Researcher: The target is neural cell adhesion molecule L1 from Ixodes ricinus.

Target sequence: MGGPSTPTDLKGEILDNDDFLVRWRRPGRPAGPLGGYMVSWKCPGAEEMSAITTENQLALKDLPNKGTNCTFLVKGFNLGPWDHQFVGDSAEFTFQLPERSPLSFFEDHDEDSPPPRA

Starting minibinder: DKDFEEAVKLFEELMKRDKERAKILAWRVFRLIEGGEKNKPFPFGNQSAREIVEKLVKEAKEKGKKEEILKFFLKILKKILQ

Predicted structure:
């Protein structure tokens, strides 16, 4: 008996506060009590990052290299005794982060200019 | 601290053998320190083994459990790596 099946319905979106929200559904075949999820992400030019959560979503702050095509992976794991775990296979998706300007545009706002319209 | 330095050495070895297993163990120890009350995400980046163990020890020290947690962490690391 291996680890959980892949999480399903994996997707992401940019939140109003510029965080990147990754969310998914529990694996269809958990293979036992689910201990948690390992979320990994890799953007071009940056080192791979990861986090562990027990929730079905994770908000990621300050993703590097905006405007690049980042890859996100999520896998579940079951836990046994302290020296054991059973890790499932990853679900994966890729998302191109938008190139975002700050709320104040330094070029457009060096002077007494009104802010740009939305 | 001799126990701290040994823990760093052994955790570094585990990270070399199986980084995923090392991360899950660090997370389990973190949850033990917190008493399992929070489901706060536990992030990893490009931290060294030393930085991860420092984070665990800092959390354990804030809970008044530094020596207890460090000895337990060493016990588990030795069992895994034997």
């Amino acid at each position: 008996m291996g680890g959980p099946s892949t999480p399903t319905d994996l997707k992401g979106e940019i939140l109003d506060n510029d965080d990147f929200l990754v969310r998914w559904r529990r694996p269809g075949r958990p293979a036992g009590p689910l201990g948690g999820y390992m979320v990994s992400w890799k953007c071009p030019g940056a080192e791979e990052m990861s986090a562990i959560t027990t929730e079905n979503q994770l908000a990621l702050k300050d993703l590097p290299n905006k405007g690049t095509n980042c890859t996100f992976l999520v896998k579940g794991f079951n836990l046994g005794p302290w020296d054991h775990q059973f890790v499932g296979d990853s679900a994966e998706f890729t998302f191109q982060l938008p190139e975002r300007s700050p709320l104040s545009f330094f070029e457009d706002h060096d002077e007494d200019s009104p802010p740009p319209r939305a | 601290d001799k126990d701290f330095e040994e823990a760093v050495k052994l955790f570094e070895e585990l990270m070399k053998r199986d980084k995923e297993r090392a991360k899950i163990l660090a997370w389990r120890v973190f949850r033990l320190i917190e008493g399992g009350e929070k489901n706060k995400p536990f992030p990893f980046g490009n931290q060294s083994a030393r930085e991860i163990v420092e984070k665990l020890v800092k959390e354990a020290k804030e809970k008044g459990k530094k020596e207890e947690i460090l000895k337990f962490f060493l016990k588990i690391l030795k069992k895994i790596l034997q």

All structures and outcomes here come from prediction, and no binding has been measured.

The first change is Ile24Val, in the binder's second helix, where isoleucine rests against the target's Phe77 and Gln85. What is the predicted consequence for engagement?

Modeller: Probably weaker engagement. Valine keeps both neighbours, but binder Glu20 loses touch with target Val87. The smaller side chain may fill this spot less snugly.

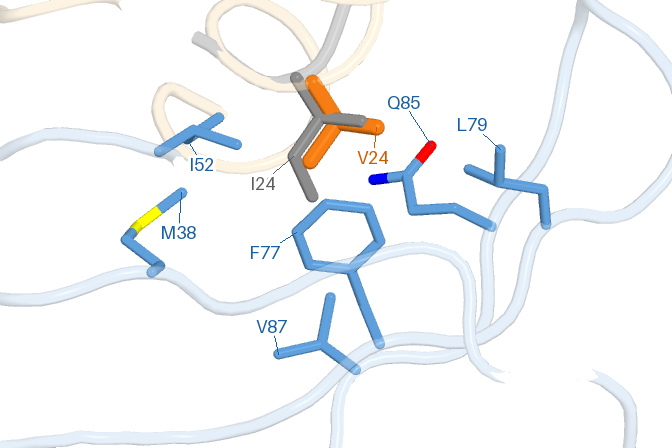
Ile24Val near Phe77 and Gln85, with the old side chain gray, the new one orange and target residues blue. Dashes in these pictures mark polar contacts in a single prediction; the text goes by what most predictions agree on, which may be fewer bonds.

Researcher: Arg28 lies against target Leu79 and Trp82 and hydrogen-bonds to the backbone of Gly80, Pro81 and His84. Arg31 grazes target Gly35 and Thr54. What would you expect from Arg28Asp with Arg31Leu?

Modeller: Expect much weaker binding. Asp28 keeps only Trp82, and Leu31 finds no stable partner. Aspartate lacks arginine's reach and hydrogen-bond donors, a likely cause, though the changes aren't separated.

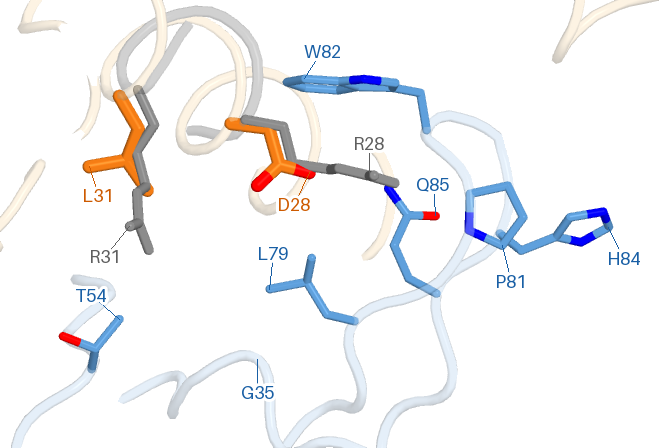
Arg28Asp and Arg31Leu near target Thr54, Leu79 and Trp82.

Researcher: Pro41, in the binder's strand, touches target Leu58. Does Pro41Gln help, hurt or do neither?

Modeller: It is predicted to help, and this design becomes the parent. Glutamine keeps Leu58, adds Thr53 and hydrogen-bonds to Glu55. Binder Lys40 and Gly45 gain backbone bonds to target Thr54 and Ser50, and Lys19 gains a salt bridge to target Glu48, although a few contacts go. Removing proline's rigid ring may let the strands pair further.

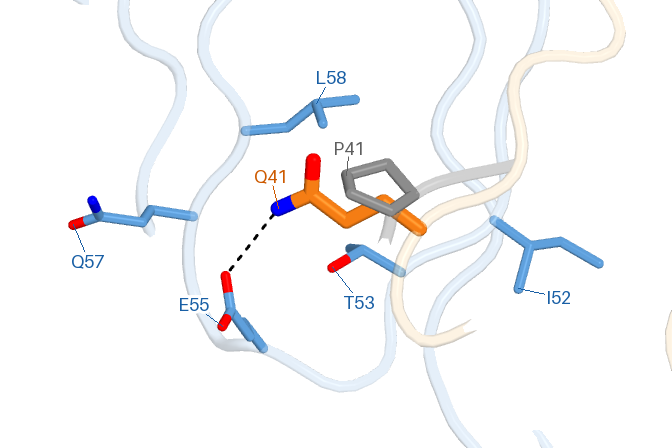
Pro41Gln near target Thr53, Glu55 and Leu58.

Researcher: Besides that Lys19 bridge, the helix has Lys23 touching target Met38 and hydrogen-bonding to Ser50. Is the effect of Lys19Leu with Lys23Tyr positive, negative or null?

Modeller: Negative for predicted affinity. Leu19 makes no lasting contact, Tyr23 keeps only Met38, and Gly45 loses its backbone bond. Losing both polar links to target Ser50 may matter.

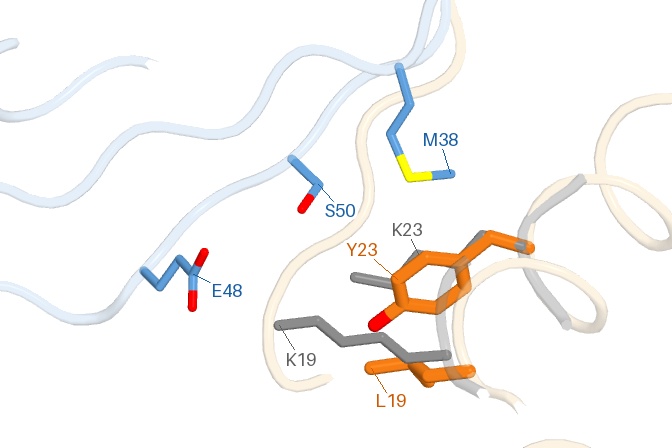
Lys19Leu and Lys23Tyr near target Met38, Glu48 and Ser50.

Researcher: Arg31 only brushes the target, while Leu32 sits against its Trp82. Is Arg31Ile with Leu32Lys predicted to strengthen or weaken binding?

Modeller: Predicted to weaken it. Ile31 has no steady partner, and Lys32 scarcely reaches Trp82. The Lys19 bridge, the Lys40 backbone bond and binder Trp27's contact with Leu79 also go, so the interface may shift. Neither change can be singled out.

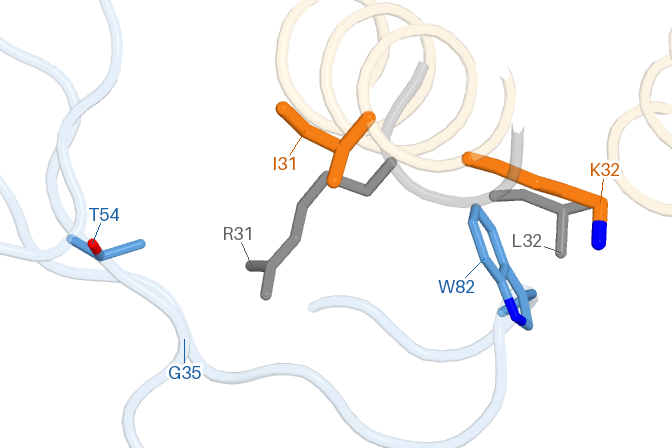
Arg31Ile and Leu32Lys near target Gly35, Thr54 and Trp82.

Researcher: Pro43, in the strand, skims target Ser50 and Ala51. How should Pro43Ile affect engagement?

Modeller: Probably no change. Isoleucine reaches target Trp41, and binder Phe44 settles against Ser50, but Lys19, Trp27 and Lys40 each lose a contact. Gains and losses may cancel.

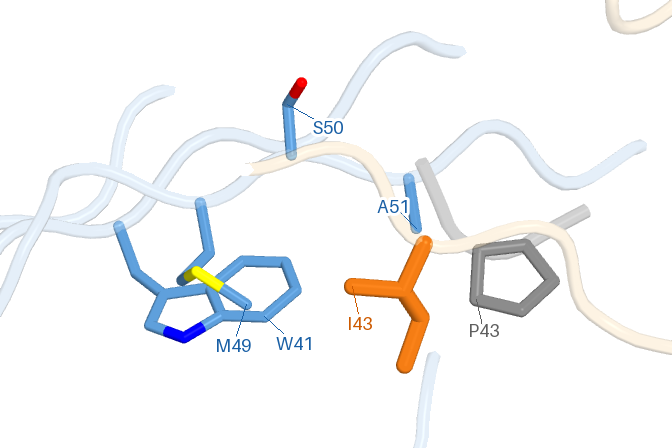
Pro43Ile near target Trp41, Ser50 and Ala51.

Researcher: Lys19 pairs with target Glu48, and Lys79, in the fourth helix, with target Asp83. What do you expect from Lys19Gln with Lys79Phe?

Modeller: Expect roughly unchanged binding. Both salt bridges disappear, though Phe79 still leans on Asp83. These charge pairs seem dispensable, perhaps because water competes for them.

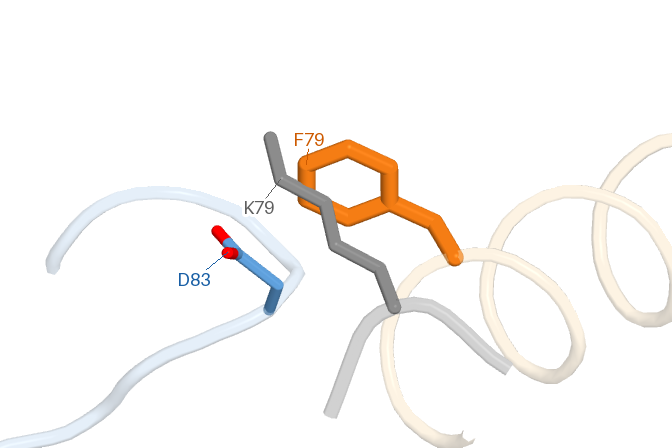
Lys79Phe beside target Asp83.

Researcher: Back to Ile24, against target Phe77 and Gln85. How do you rate Ile24Tyr?

Modeller: It hurts predicted binding badly. Tyrosine keeps both, adds Trp82 and His84, and hydrogen-bonds to the backbone of Gly80 and Pro81. However, binder Glu20, Lys23 and Trp27 lose packing against Lys75, Met38 and Thr54, respectively. The bulky ring may push the helix out of place despite its extra contacts.

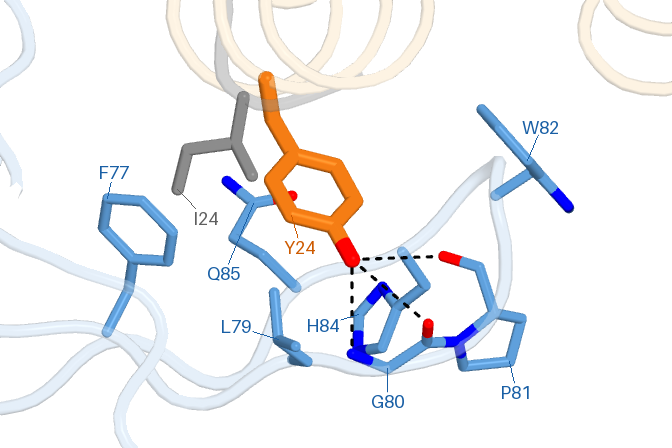
Ile24Tyr near target Phe77, Gly80, Pro81 and Trp82.

Researcher: Gly45 pairs its backbone with target Ser50. Which way does Gly45Tyr move affinity?

Modeller: Downward, in the prediction. Tyrosine lies against target Trp41 and Met49, but the backbone bond is gone. Glycine's flexibility or small size may be what permits pairing here.

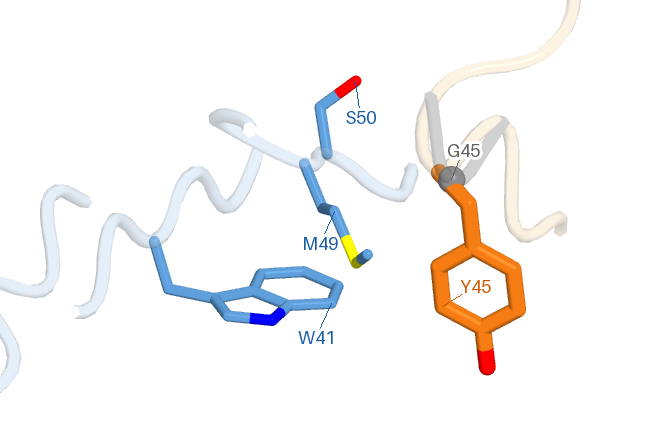
Gly45Tyr near target Trp41, Met49 and Ser50.

Researcher: Gln41 touches target Thr53 and Leu58 and hydrogen-bonds to Glu55. Would Gln41Ser strengthen or weaken binding?

Modeller: Neither; predicted binding stays about the same, and glutamine remains. Serine touches and hydrogen-bonds to Thr53 alone. That suggests the earlier gain came from replacing proline with a polar residue, without requiring Glu55.

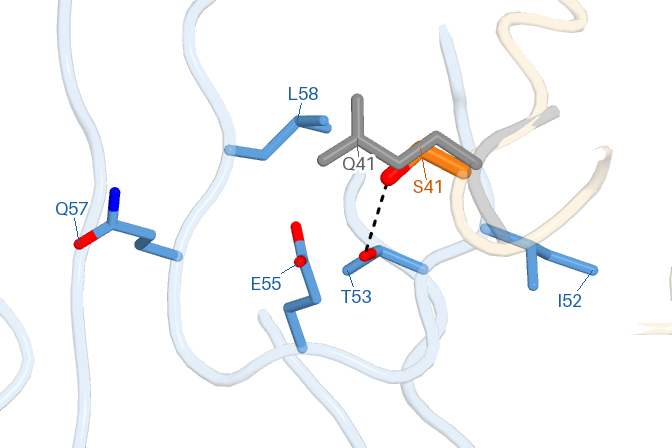
Gln41Ser near target Thr53, Glu55 and Leu58.

Researcher: Glu20 touches target Met38 and forms a salt bridge with Lys75. Trp27 covers target Ile52, Thr54, Phe77 and Leu79. What follows from Glu20Asp with Trp27Phe?

Modeller: Probably stronger engagement, and both changes enter the parent. Asp20 keeps Met38 and the bridge, while Phe27 gives up only Leu79. Binder Ile24, Arg31 and Lys40 gain Met38, Thr54 and Glu55, respectively, though Gln41 loses Glu55 and Leu58. Smaller side chains of similar chemistry may seat the helix closer, but the credit can't be divided.

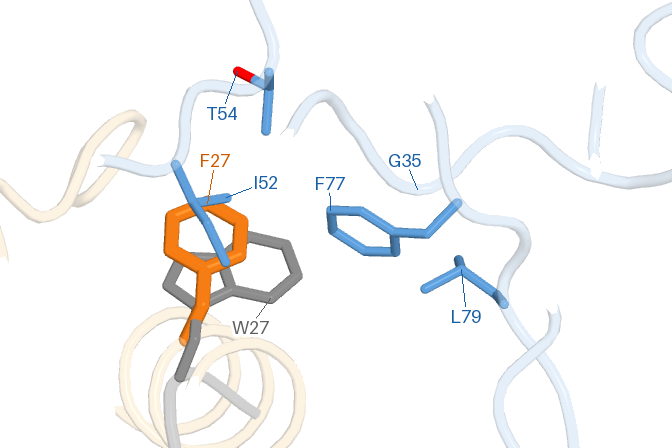
Trp27Phe near target Ile52, Thr54, Phe77 and Leu79.

Researcher: Phe42 pairs its backbone with target Ile52. What would you expect from Phe42Ile?

Modeller: Expect similar binding. The backbone bond survives, and binder Ile24 trades Met38 for Ile52. Isoleucine suits strands, and this contact apparently needs no aromatic ring.

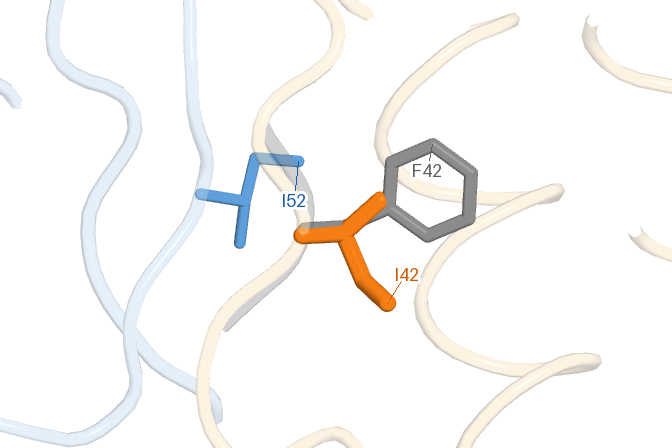
Phe42Ile beside target Ile52.

Researcher: Asp20 meets target Met38 and Lys75, and Ile24 meets Met38, Phe77 and Gln85. Does Asp20Tyr with Ile24Glu help or hurt?

Modeller: It is predicted to hurt greatly. Tyr20 keeps Met38 but loses the salt bridge. Glu24 hydrogen-bonds to Gln85 and keeps Phe77, but leaves Met38, as does binder Lys23. Placing a charge against this largely hydrophobic patch is plausibly costly, though either change could be responsible.

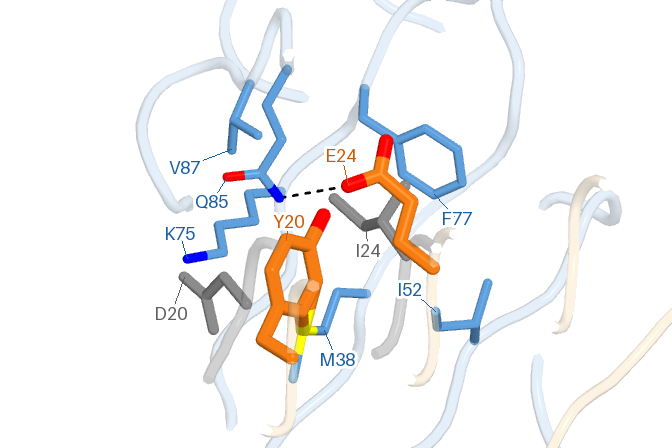
Asp20Tyr and Ile24Glu near target Met38, Lys75, Phe77 and Gln85.

Researcher: Arg28 now lies along target Leu79, Trp82 and Gln85, hydrogen-bonding to Gln85 and the Gly80 backbone. Phe42 pairs with target Ile52. What is the effect of Arg28Asn with Phe42Glu?

Modeller: Strongly negative for predicted affinity. Glu42 preserves the pairing. Asn28 keeps Trp82 and the Gln85 bond but misses Leu79 and Gly80, and binder Ile24 loses Met38 and Gln85. Shortening Arg28 is again a suspect, though Glu42 may contribute.

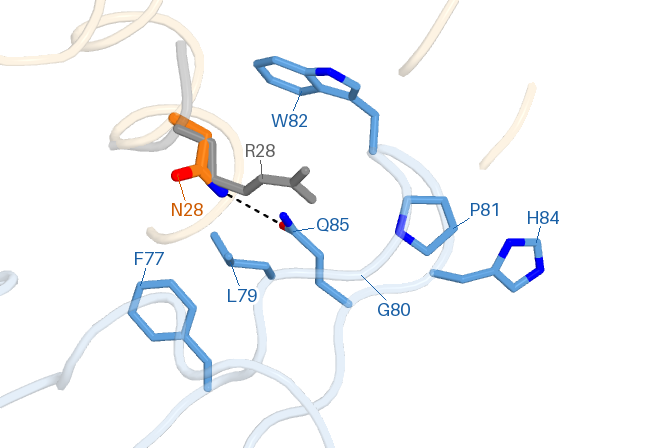
Arg28Asn near target Leu79, Gly80, Trp82 and Gln85.

Researcher: Leu32 rests on target Trp82. Would Leu32Glu strengthen or weaken binding?

Modeller: Neither, by prediction. Glutamate still touches Trp82, perhaps through its carbon chain while the charge faces water. This position doesn't seem to require a hydrophobic residue.

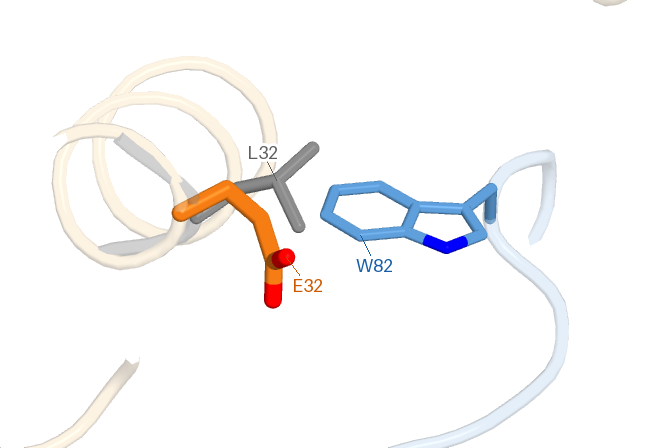
Leu32Glu beside target Trp82.

Researcher: Lys19 bridges to target Glu48, and Phe72, in the fourth helix, touches target Trp82. What is the consequence of Lys19Asn with Phe72Tyr?

Modeller: Probably no change in engagement. Asn19 loses the bridge, and Tyr72 only grazes Trp82. Binder Arg28 swaps its Gln85 bond for one to the Trp82 backbone, while Leu25 and Phe27 lose some packing. The contacts don't explain why these losses are tolerated.

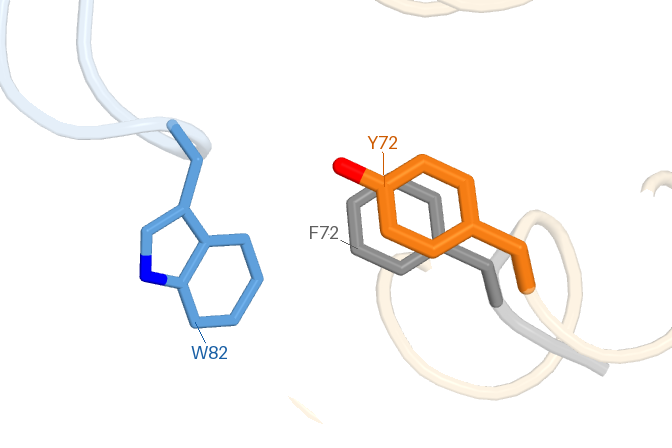
Phe72Tyr beside target Trp82.

Researcher: Which design is best overall?

Modeller: The one carrying Glu20Asp, Trp27Phe and Pro41Gln. It is predicted to bind far better than the start, with a confidently modelled interface.

Final sequence: DKDFEEAVKLFEELMKRDKDRAKILAFRVFRLIEGGEKNKQFPFGNQSAREIVEKLVKEAKEKGKKEEILKFFLKILKKILQ

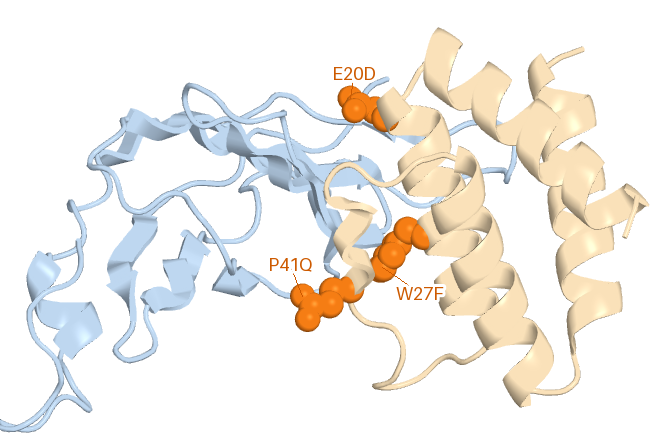
The final complex, with the target pale blue, the binder pale orange and side chains differing from the start as orange spheres.

Researcher: What does this target want from a binder?

Modeller: The predictions favor a closely fitted helix over target Met38, Ile52 and Phe77. On the binder, that means isoleucine at 24, phenylalanine at 27 together with aspartate at 20 facing Lys75, and probably lysine at 23 reaching Ser50. Arg28 supplies a long hydrogen-bond donor for the loop around target Trp82, which Leu25, Phe72 and Ile76 also touch.

They also favor a binder strand paired with the target from Ser50 to Thr54, with glutamine or serine at 41, phenylalanine or isoleucine at 42, and glycine at 45. The salt bridges from binder positions 19 and 79 look optional, and 32 accepts glutamate.

Avoid proline at 41, tyrosine at 45, and shrinking or enlarging Ile24. A charge at 24, a short side chain at 28 and a hydrophobic replacement for Arg31 also look risky, although each appears only alongside another change.